# Side-chain swaps in a minibinder against a Providencia tail fiber assembly protein

The target is a tail fiber assembly protein from Providencia, possibly a single domain of it.

Target sequence: MKNIKNFQPYLPENPIFGYEVLYLLSEDGQDWYAVQQEFELNSIKFEYDDTGEVVRFSQDISLLFPQGRSVVEIPLKVVSNLDLSQGRWRYDGKRIVPILQTQDDLISNANRQKQDLIQEATSVIAPLQDAIDLEIATEKETATLQEWKKYRVLLNRVDTSLAPNIDWPEKPE

Starting minibinder sequence: QSLEKFREFAEELREALEGLKGEEFKEDAEVQELILETVEEFLKNRGLDPEEKKLYKQLAKAYLAQPLHKMYDEYKKKR

Predicted complex (target, then binder):
């Protein structure tokens, strides 16, 4: 099980890929491209920062780029029961463990989702409103505008302090 | 010699990368999938022998991963 720490930019004496790519050297002197072949195929590779937080992960190590970060591999069978796509994770020096979310974290995430949905609705509404203003809107455009405006009104009323138990309004088609 | 061919290749990748800037990604897995798709499409129908294809695949992944991961990390920090 490999754990290779603190990759930083450098220029090797013999840059096998020339100068079109950036090269990384680990704290213990391993080149990022050369070391990739030493990782097991049947492992998940975790790129983690200086606090141990997992920034990204992949079974295919060539998809990572740990500039200013570290990479550890964990056997797939050990982590296969974890839903790594959900929540935040930390490498504690031995295992991949969850970082527990606080109520403030949940509210913050809900606020970001609310603003993203409002922005999306606003982007849909703007051209439809223009068509209405120019008196060239079709019947379909007029109906669609009303649906999206209702949706945005309901979004603005969402109380995100109730996270994670939020009833999101249904997005129009 | 093969690096000179890759320099020409890199210009095409630069154009592809410019087209990917401004993309919004919900998860890092989407960035990884985009890298794989871009590399496969880019190497398609180039008539490379097996050794050239292996080399260019590694180079293309490295070329795309660095800027796309940086862009995503900066986007994630703003959220």
């Amino acid at each position: 099980m490999k754990n290779i720490k603190n990759f930083q930019p450098y220029l090797p004496e013999n840059p096998i890929f020339g100068y079109e790519v950036l090269y990384l050297l680990s704290e213990d002197g391993q080149d990022w491209y050369a070391v990739q072949q030493e990782f097991e195929l049947n492992s998940i590779k975790f790129e983690y920062d200086d606090t141990g937080e997992v920034v990204r992960f992949s079974q295919d190590i060539s998809l990572l780029f740990p500039q200013g970060r570290s990479v550890v591999e964990i056997p797939l069978k050990v982590v296969s029961n974890l839903d790594l796509s959900q929540g935040r994770w930390r490498y504690d020096g031995k295992r991949i463990v969850p970082i527990l979310q606080t109520q403030d974290d949940l509210i913050s995430n809900a606020n970001r989702q609310k603003q993203d949905l409002i922005q999306e609705a606003t982007s849909v509404i703007a051209p439809l409103q223009d068509a209405i203003d120019l008196e060239i809107a079709t019947e379909k455009e007029t109906a669609t505008l009303q649906e999206w405006k209702k949706y945005r009104v309901l979004l603005n009323r969402v109380d995100t302090s109730l996270a994670p138990n939020i009833d999101w309004p249904e997005k129009p088609e | 010699q093969s690096l000179e061919k890759f320099r020409e290749f890199a210009e095409e990748l630069r154009e592809a990368l410019e087209g990917l800037k401004g993309e919004e990604f919900k998860e890092d897995a989407e960035v990884q999938e985009l890298i794989l798709e871009t590399v496969e499409e880019f190497l398609k129908n180039r008539g490379l022998d097996p050794e050239e294809k292996k080399l260019y695949k590694q180079l293309a992944k490295a070329y795309l991963a660095q800027p796309l991961h940086k862009m995503y990390d900066e986007y994630k920090k703003k959220r």

All structures and outcomes below are model predictions, and none has been checked by experiment.

## 1. Aspartate in place of Leu55

With aspartate in place of Leu55, in the binder's third helix, the variant is predicted to bind much more weakly than the starting design. Leucine rests against the target's Phe17, whereas aspartate finds no lasting partner. The binder also shifts, and its Leu3, Phe6 and Asp28 lose their packing against the target. A negative charge is probably a poor neighbor for this aromatic ring. The starting sequence remains the working design.

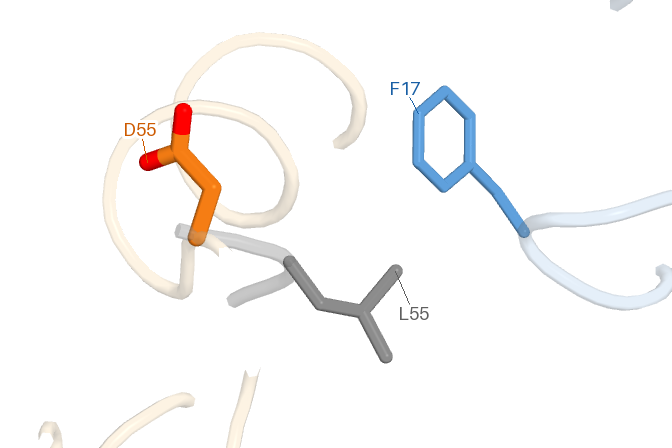
Aspartate in place of Leu55 near the target's Phe17, with the old side chain in gray, the new one in orange and target residues in blue. Dashes in these pictures mark polar contacts in a single prediction; the text follows the consensus of the predictions, so the two can differ.

## 2. Glutamine in place of Leu55

Glutamine in place of Leu55 leaves predicted binding about the same, and the swap is not kept. Glutamine only grazes the target's Phe17, and the binder's Leu3 and Phe6 again lose contacts. Close packing here therefore seems dispensable, which suggests that aspartate suffers from its charge or its shorter side chain.

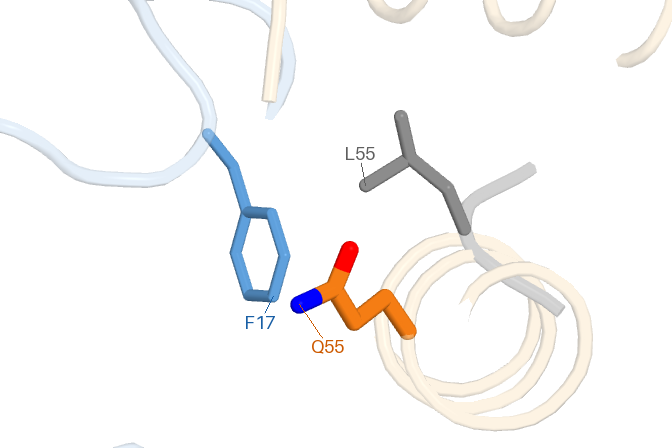
Glutamine in place of Leu55, shown with the target's Phe17.

## 3. Isoleucine in place of Arg7

The variant with isoleucine in place of Arg7, in the first helix, is predicted to bind about as tightly as the working design. Arginine forms a salt bridge with the target's Glu20, while isoleucine simply lies against that residue. The charge pair apparently adds little beyond what nonpolar contact supplies. Arg7 stays.

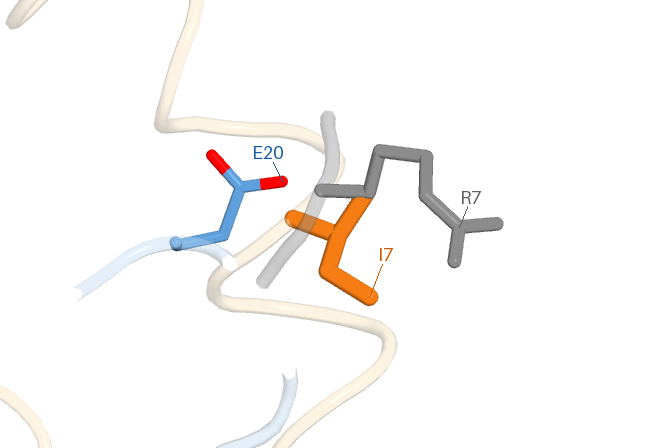
Isoleucine in place of Arg7, shown with the target's Glu20.

## 4. Leucine in place of Ala62

Placing leucine at Ala62, in the third helix, gives a variant that is predicted to bind far more weakly. Alanine fits against the target's Val21 and Tyr33. Leucine keeps Tyr33 but trades Val21 for Phe17, while the binder's Leu55 loses Phe17 and its Phe6 loses the target's Glu20. The larger side chain probably crowds a close-fitting site, and it is discarded.

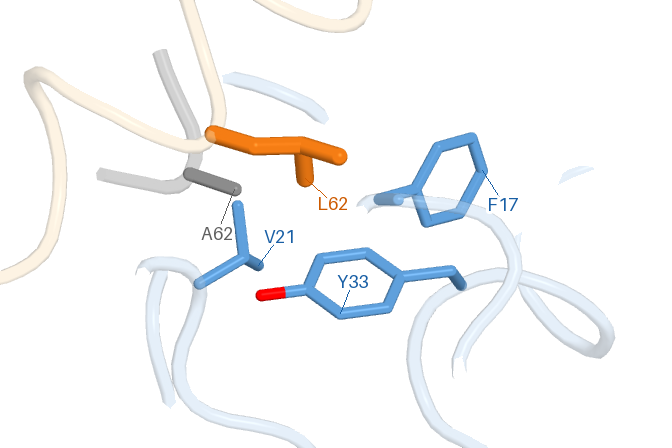
Leucine in place of Ala62, shown with the target's Phe17, Val21 and Tyr33.

## 5. Serine in place of Ala65

Serine in place of Ala65, one turn further along the helix, makes no appreciable difference to predicted binding. Alanine lightly brushes the target's Leu63 and Phe65, and serine does likewise while also coming near the target's Ser62. The added hydroxyl gains no hydrogen bond to the target, so the similar result is plausible. The working design keeps alanine.

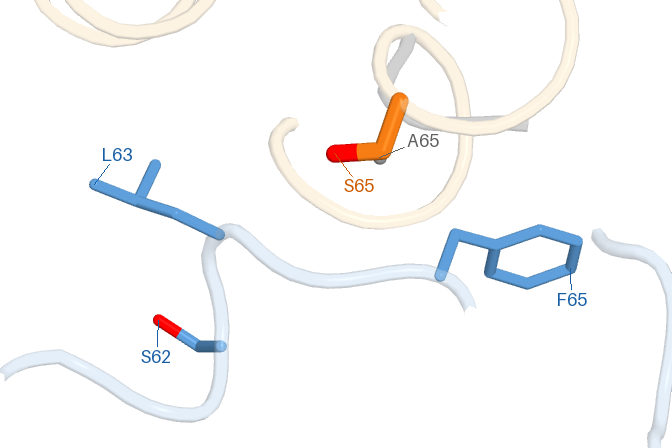
Serine in place of Ala65, shown with the target's Ser62, Leu63 and Phe65.

## 6. Tyrosine in place of Lys61

Much weaker binding is predicted with tyrosine in place of Lys61, also in the third helix. Lysine makes a salt bridge with the target's Asp60 and a hydrogen bond with its Ser62. Tyrosine gives up both to lie against the target's Ser62 and Leu63, and the binder's Gln32 loses its hydrogen bond to the target's Ser58. New contacts elsewhere evidently do not compensate, suggesting that this site favors a flexible, positive side chain. Lys61 is retained.

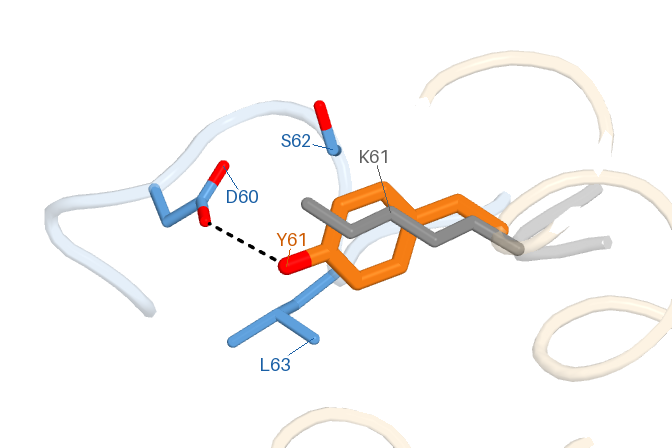
Tyrosine in place of Lys61, shown with the target's Asp60, Ser62 and Leu63.

## 7. Arginine in place of Ala62

With arginine in place of Ala62, the binder is predicted to bind much more weakly. Like leucine, arginine contacts the target's Phe17 and Tyr33 but not Val21, and the binder's Phe6 and Leu55 lose the same contacts. The hydrogen bond from the binder's Gln32 to the target's Ser58 also disappears. Similar results from a nonpolar and a charged residue point to size as the likely problem. Alanine stays.

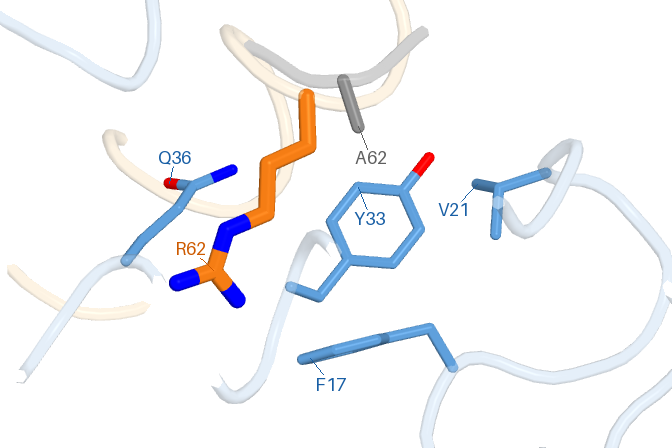
Arginine in place of Ala62, shown with the target's Phe17, Val21, Tyr33 and Gln36.

## 8. Threonine in place of Leu36

The variant carrying threonine in place of Leu36, in the second helix, is predicted to bind more tightly. Leucine presses against the target's Leu63, which the smaller threonine scarcely reaches. The gains appear at the binder's Gln58, which now lies against the target's Tyr33 and hydrogen-bonds to both the Tyr33 backbone and the target's Gln36. Removing bulk may let the binder settle into a better fit. This variant becomes the working design.

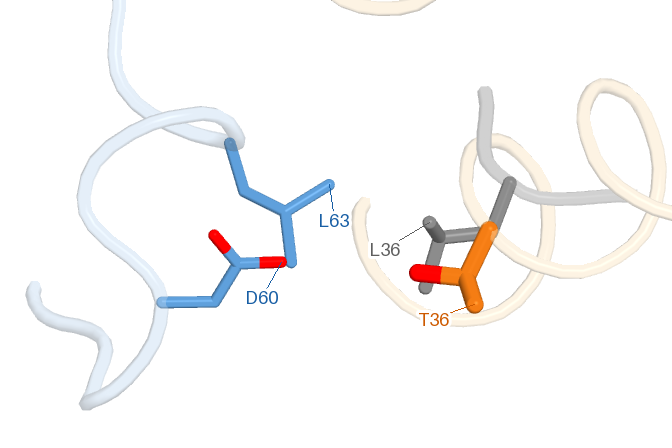
Threonine in place of Leu36, shown with the target's Asp60 and Leu63.

## 9. Asparagine in place of His69

Asparagine in place of His69, in the third helix, is predicted to make the working design bind more tightly. Both residues lie against the target's Arg56 and hydrogen-bond to the backbone of its Leu63, but with asparagine the binder's own backbone also hydrogen-bonds to Arg56. Elsewhere, the binder's Phe6 moves from the target's Glu20 to Ile16 and Phe17, while the binder's Leu3 loses Phe17 and its Lys61 loses the hydrogen bond to the target's Ser62. The compact amide may allow a closer approach to Arg56. The working design now carries Thr36 and Asn69.

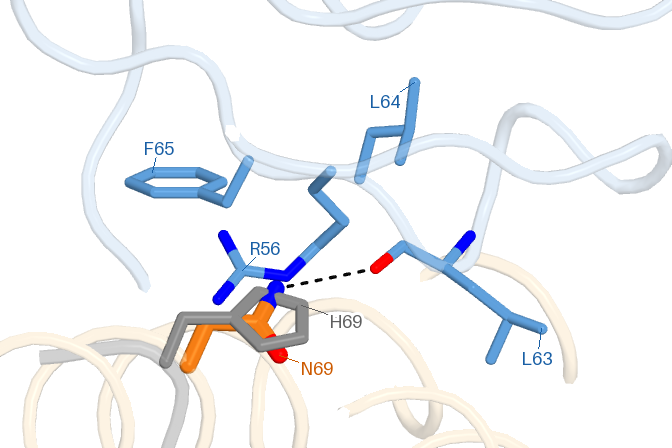
Asparagine in place of His69, shown with the target's Arg56, Leu63, Leu64 and Phe65.

## 10. Phenylalanine in place of Tyr72

Predicted binding is essentially unchanged with phenylalanine in place of Tyr72, late in the third helix. Either ring makes only glancing contact with the target's Arg56, so the hydroxyl appears unimportant. The binder's Gln66 gains a hydrogen bond to the target's Tyr33 as its Gln32 loses one to the target's Ser58, and these changes may offset each other. The swap is not carried forward.

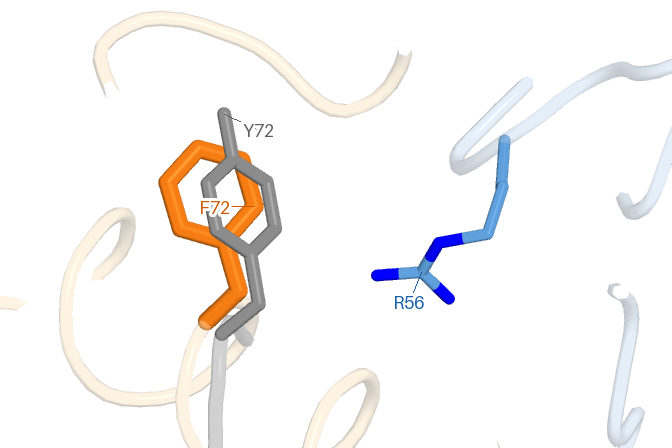
Phenylalanine in place of Tyr72, shown with the target's Arg56.

## 11. Tryptophan in place of Asp73

When tryptophan takes the place of Asp73, the neighboring residue, the variant is predicted to bind far more weakly. Aspartate forms salt bridges with the target's Arg56 and Arg69. With tryptophan, the binder cannot be placed reliably on the target, so its new contacts are unknown. Loss of the negative charge is a likely cause, although the bulky ring may contribute. Asp73 remains.

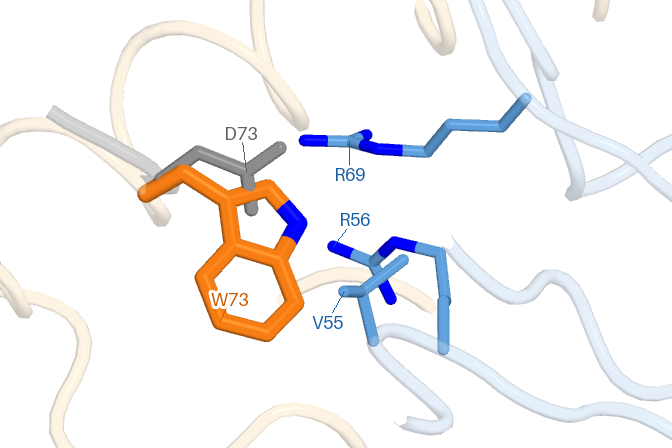
Tryptophan in place of Asp73, shown with the target's Val55, Arg56 and Arg69.

## 12. Histidine in place of Gln58

Histidine in place of Gln58, in the third helix, yields a variant expected to bind much more weakly. Glutamine lies against the target's Phe17 and Tyr33 and hydrogen-bonds to the Tyr33 backbone and to Gln36. Histidine keeps the Phe17 and Gln36 contacts but loses Tyr33 entirely, and the binder's Phe6 and Arg7 also lose their packing. The ring probably cannot reproduce the reach and geometry of glutamine's amide. The working design is unchanged.

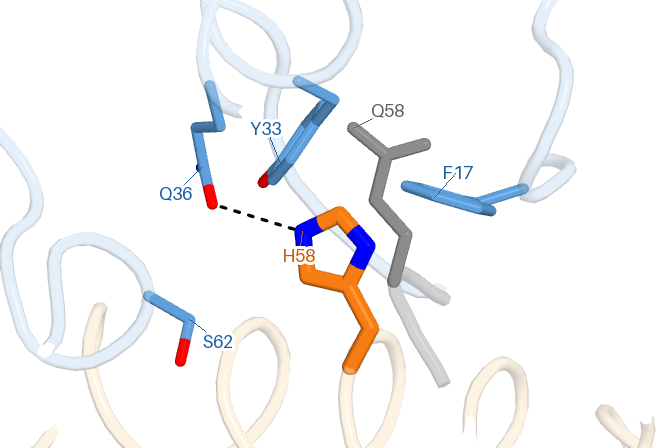
Histidine in place of Gln58, shown with the target's Phe17, Tyr33, Gln36 and Ser62.

## 13. Isoleucine in place of Leu59

The binder is predicted to bind more weakly with isoleucine in place of Leu59, the next residue along the helix. In the working design, leucine contacts the target's Phe17 and Val21, whereas isoleucine reaches only Phe17. The binder's Gln58 also stops resting against the target's Tyr33, and contacts from the first helix rearrange. The two side chains are equal in size, so branching closer to the backbone probably spoils the fit. Leucine is kept.

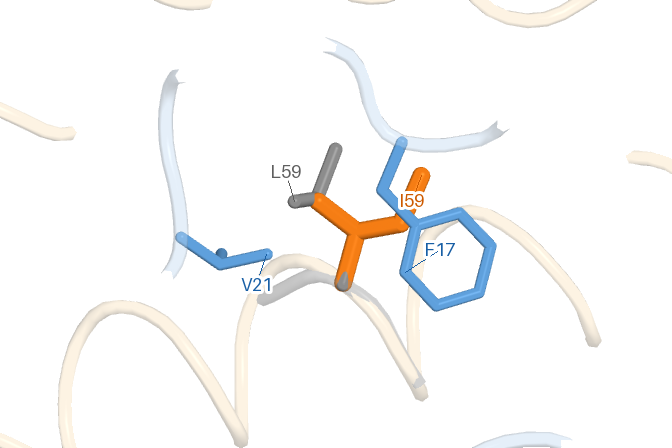
Isoleucine in place of Leu59, shown with the target's Phe17 and Val21.

## 14. Isoleucine in place of Gln32

With isoleucine in place of Gln32, in the second helix, predicted binding becomes much weaker. Glutamine hydrogen-bonds to the target's Phe57 backbone and to Ser58, while resting against its Leu63. Isoleucine touches Ser58 and Leu63 but has no polar group, probably leaving the edge of this target strand without a bonding partner. The binder's Phe6 and Arg7 lose contacts too, and a new hydrogen bond from its Asn69 to the target's Arg56 does not appear to compensate. Gln32 stays.

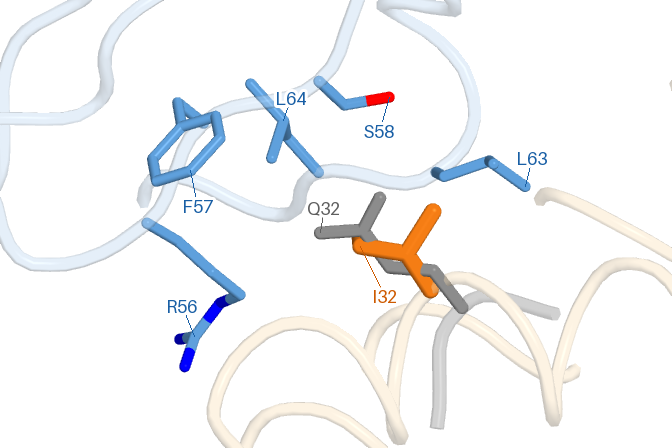
Isoleucine in place of Gln32, shown with the target's Arg56, Phe57, Ser58, Leu63 and Leu64.

## 15. Asparagine in place of Gln58

The variant with asparagine in place of Gln58 is predicted to bind far more weakly. The model gives no dependable arrangement of the complex, so contacts cannot be compared. Asparagine keeps the amide but is one carbon shorter, and may fall short of the target's Tyr33 and Gln36. Together with histidine, it suggests that this site needs glutamine's length as well as its polarity. The swap is dropped.

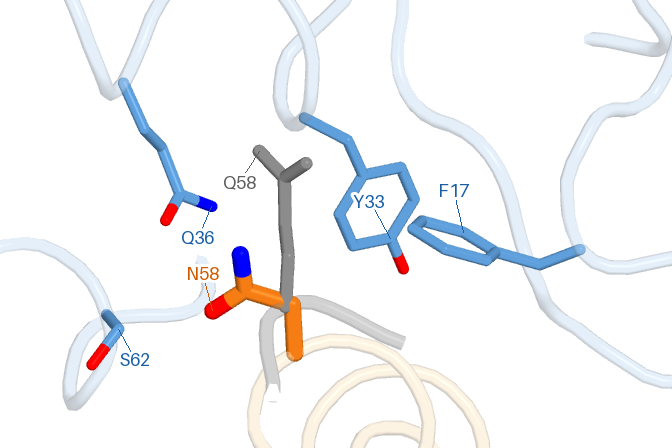
Asparagine in place of Gln58, shown with the target's Phe17, Tyr33, Gln36 and Ser62.

## 16. Glutamine in place of Tyr75

Glutamine in place of Tyr75, near the end of the third helix, is predicted to bind about as well as the working design. Neither residue makes persistent contact with the target, consistent with a position outside the interface. Contacts from the binder's Leu3, Phe6 and Arg7 reshuffle, which nothing at position 75 directly explains. Tyrosine is retained.

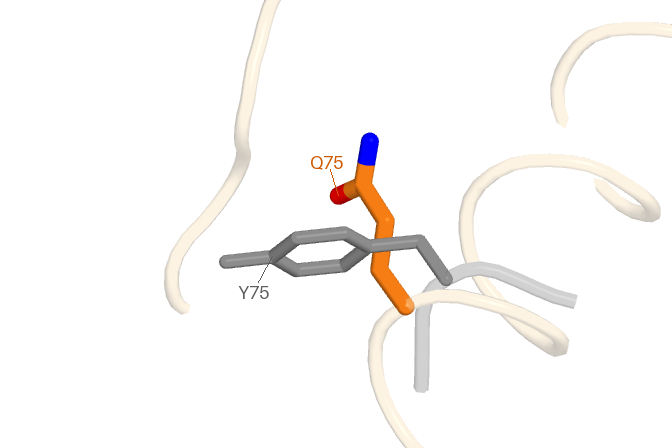
Glutamine in place of Tyr75, with no target residue close enough to be drawn.

## The final design

The best design overall has threonine in place of Leu36 and asparagine in place of His69. It is predicted to bind more tightly than the starting design, and its interface is modelled with confidence.

Final sequence: QSLEKFREFAEELREALEGLKGEEFKEDAEVQELITETVEEFLKNRGLDPEEKKLYKQLAKAYLAQPLNKMYDEYKKKR

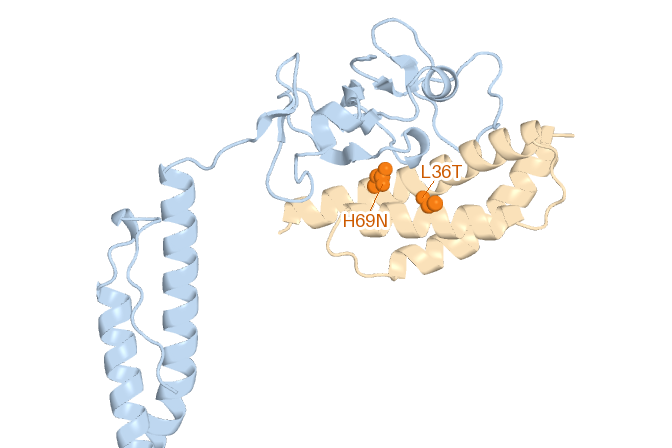
The whole final complex, with the target in pale blue, the binder in pale orange and the side chains that differ from the start as orange spheres.

## What the target wants from a binder

Around the target's Phe17, Val21 and Tyr33, the predictions favor a precise fit from the binder's third helix. Position 58 suits glutamine, which reaches the target's Tyr33 backbone and Gln36, position 59 suits leucine over isoleucine, and position 62 suits a residue as small as alanine.

Along the target's stretch from Arg56 to Leu63, they favor matched polar groups on the binder: Gln32 for the target's Phe57 backbone and Ser58, Lys61 for its Asp60, and Asp73 for its Arg56 and Arg69. Near the target's Leu63, the smaller Thr36 and Asn69 are preferred to leucine and histidine. Binder positions 7, 65, 72 and 75 tolerate the swaps tried, and position 55 accepts neutral glutamine.

The predictions argue against aspartate at binder position 55, bulk at 62, histidine or asparagine at 58, and exchanging the polar side chains at 32, 61 and 73 for hydrophobic or aromatic ones.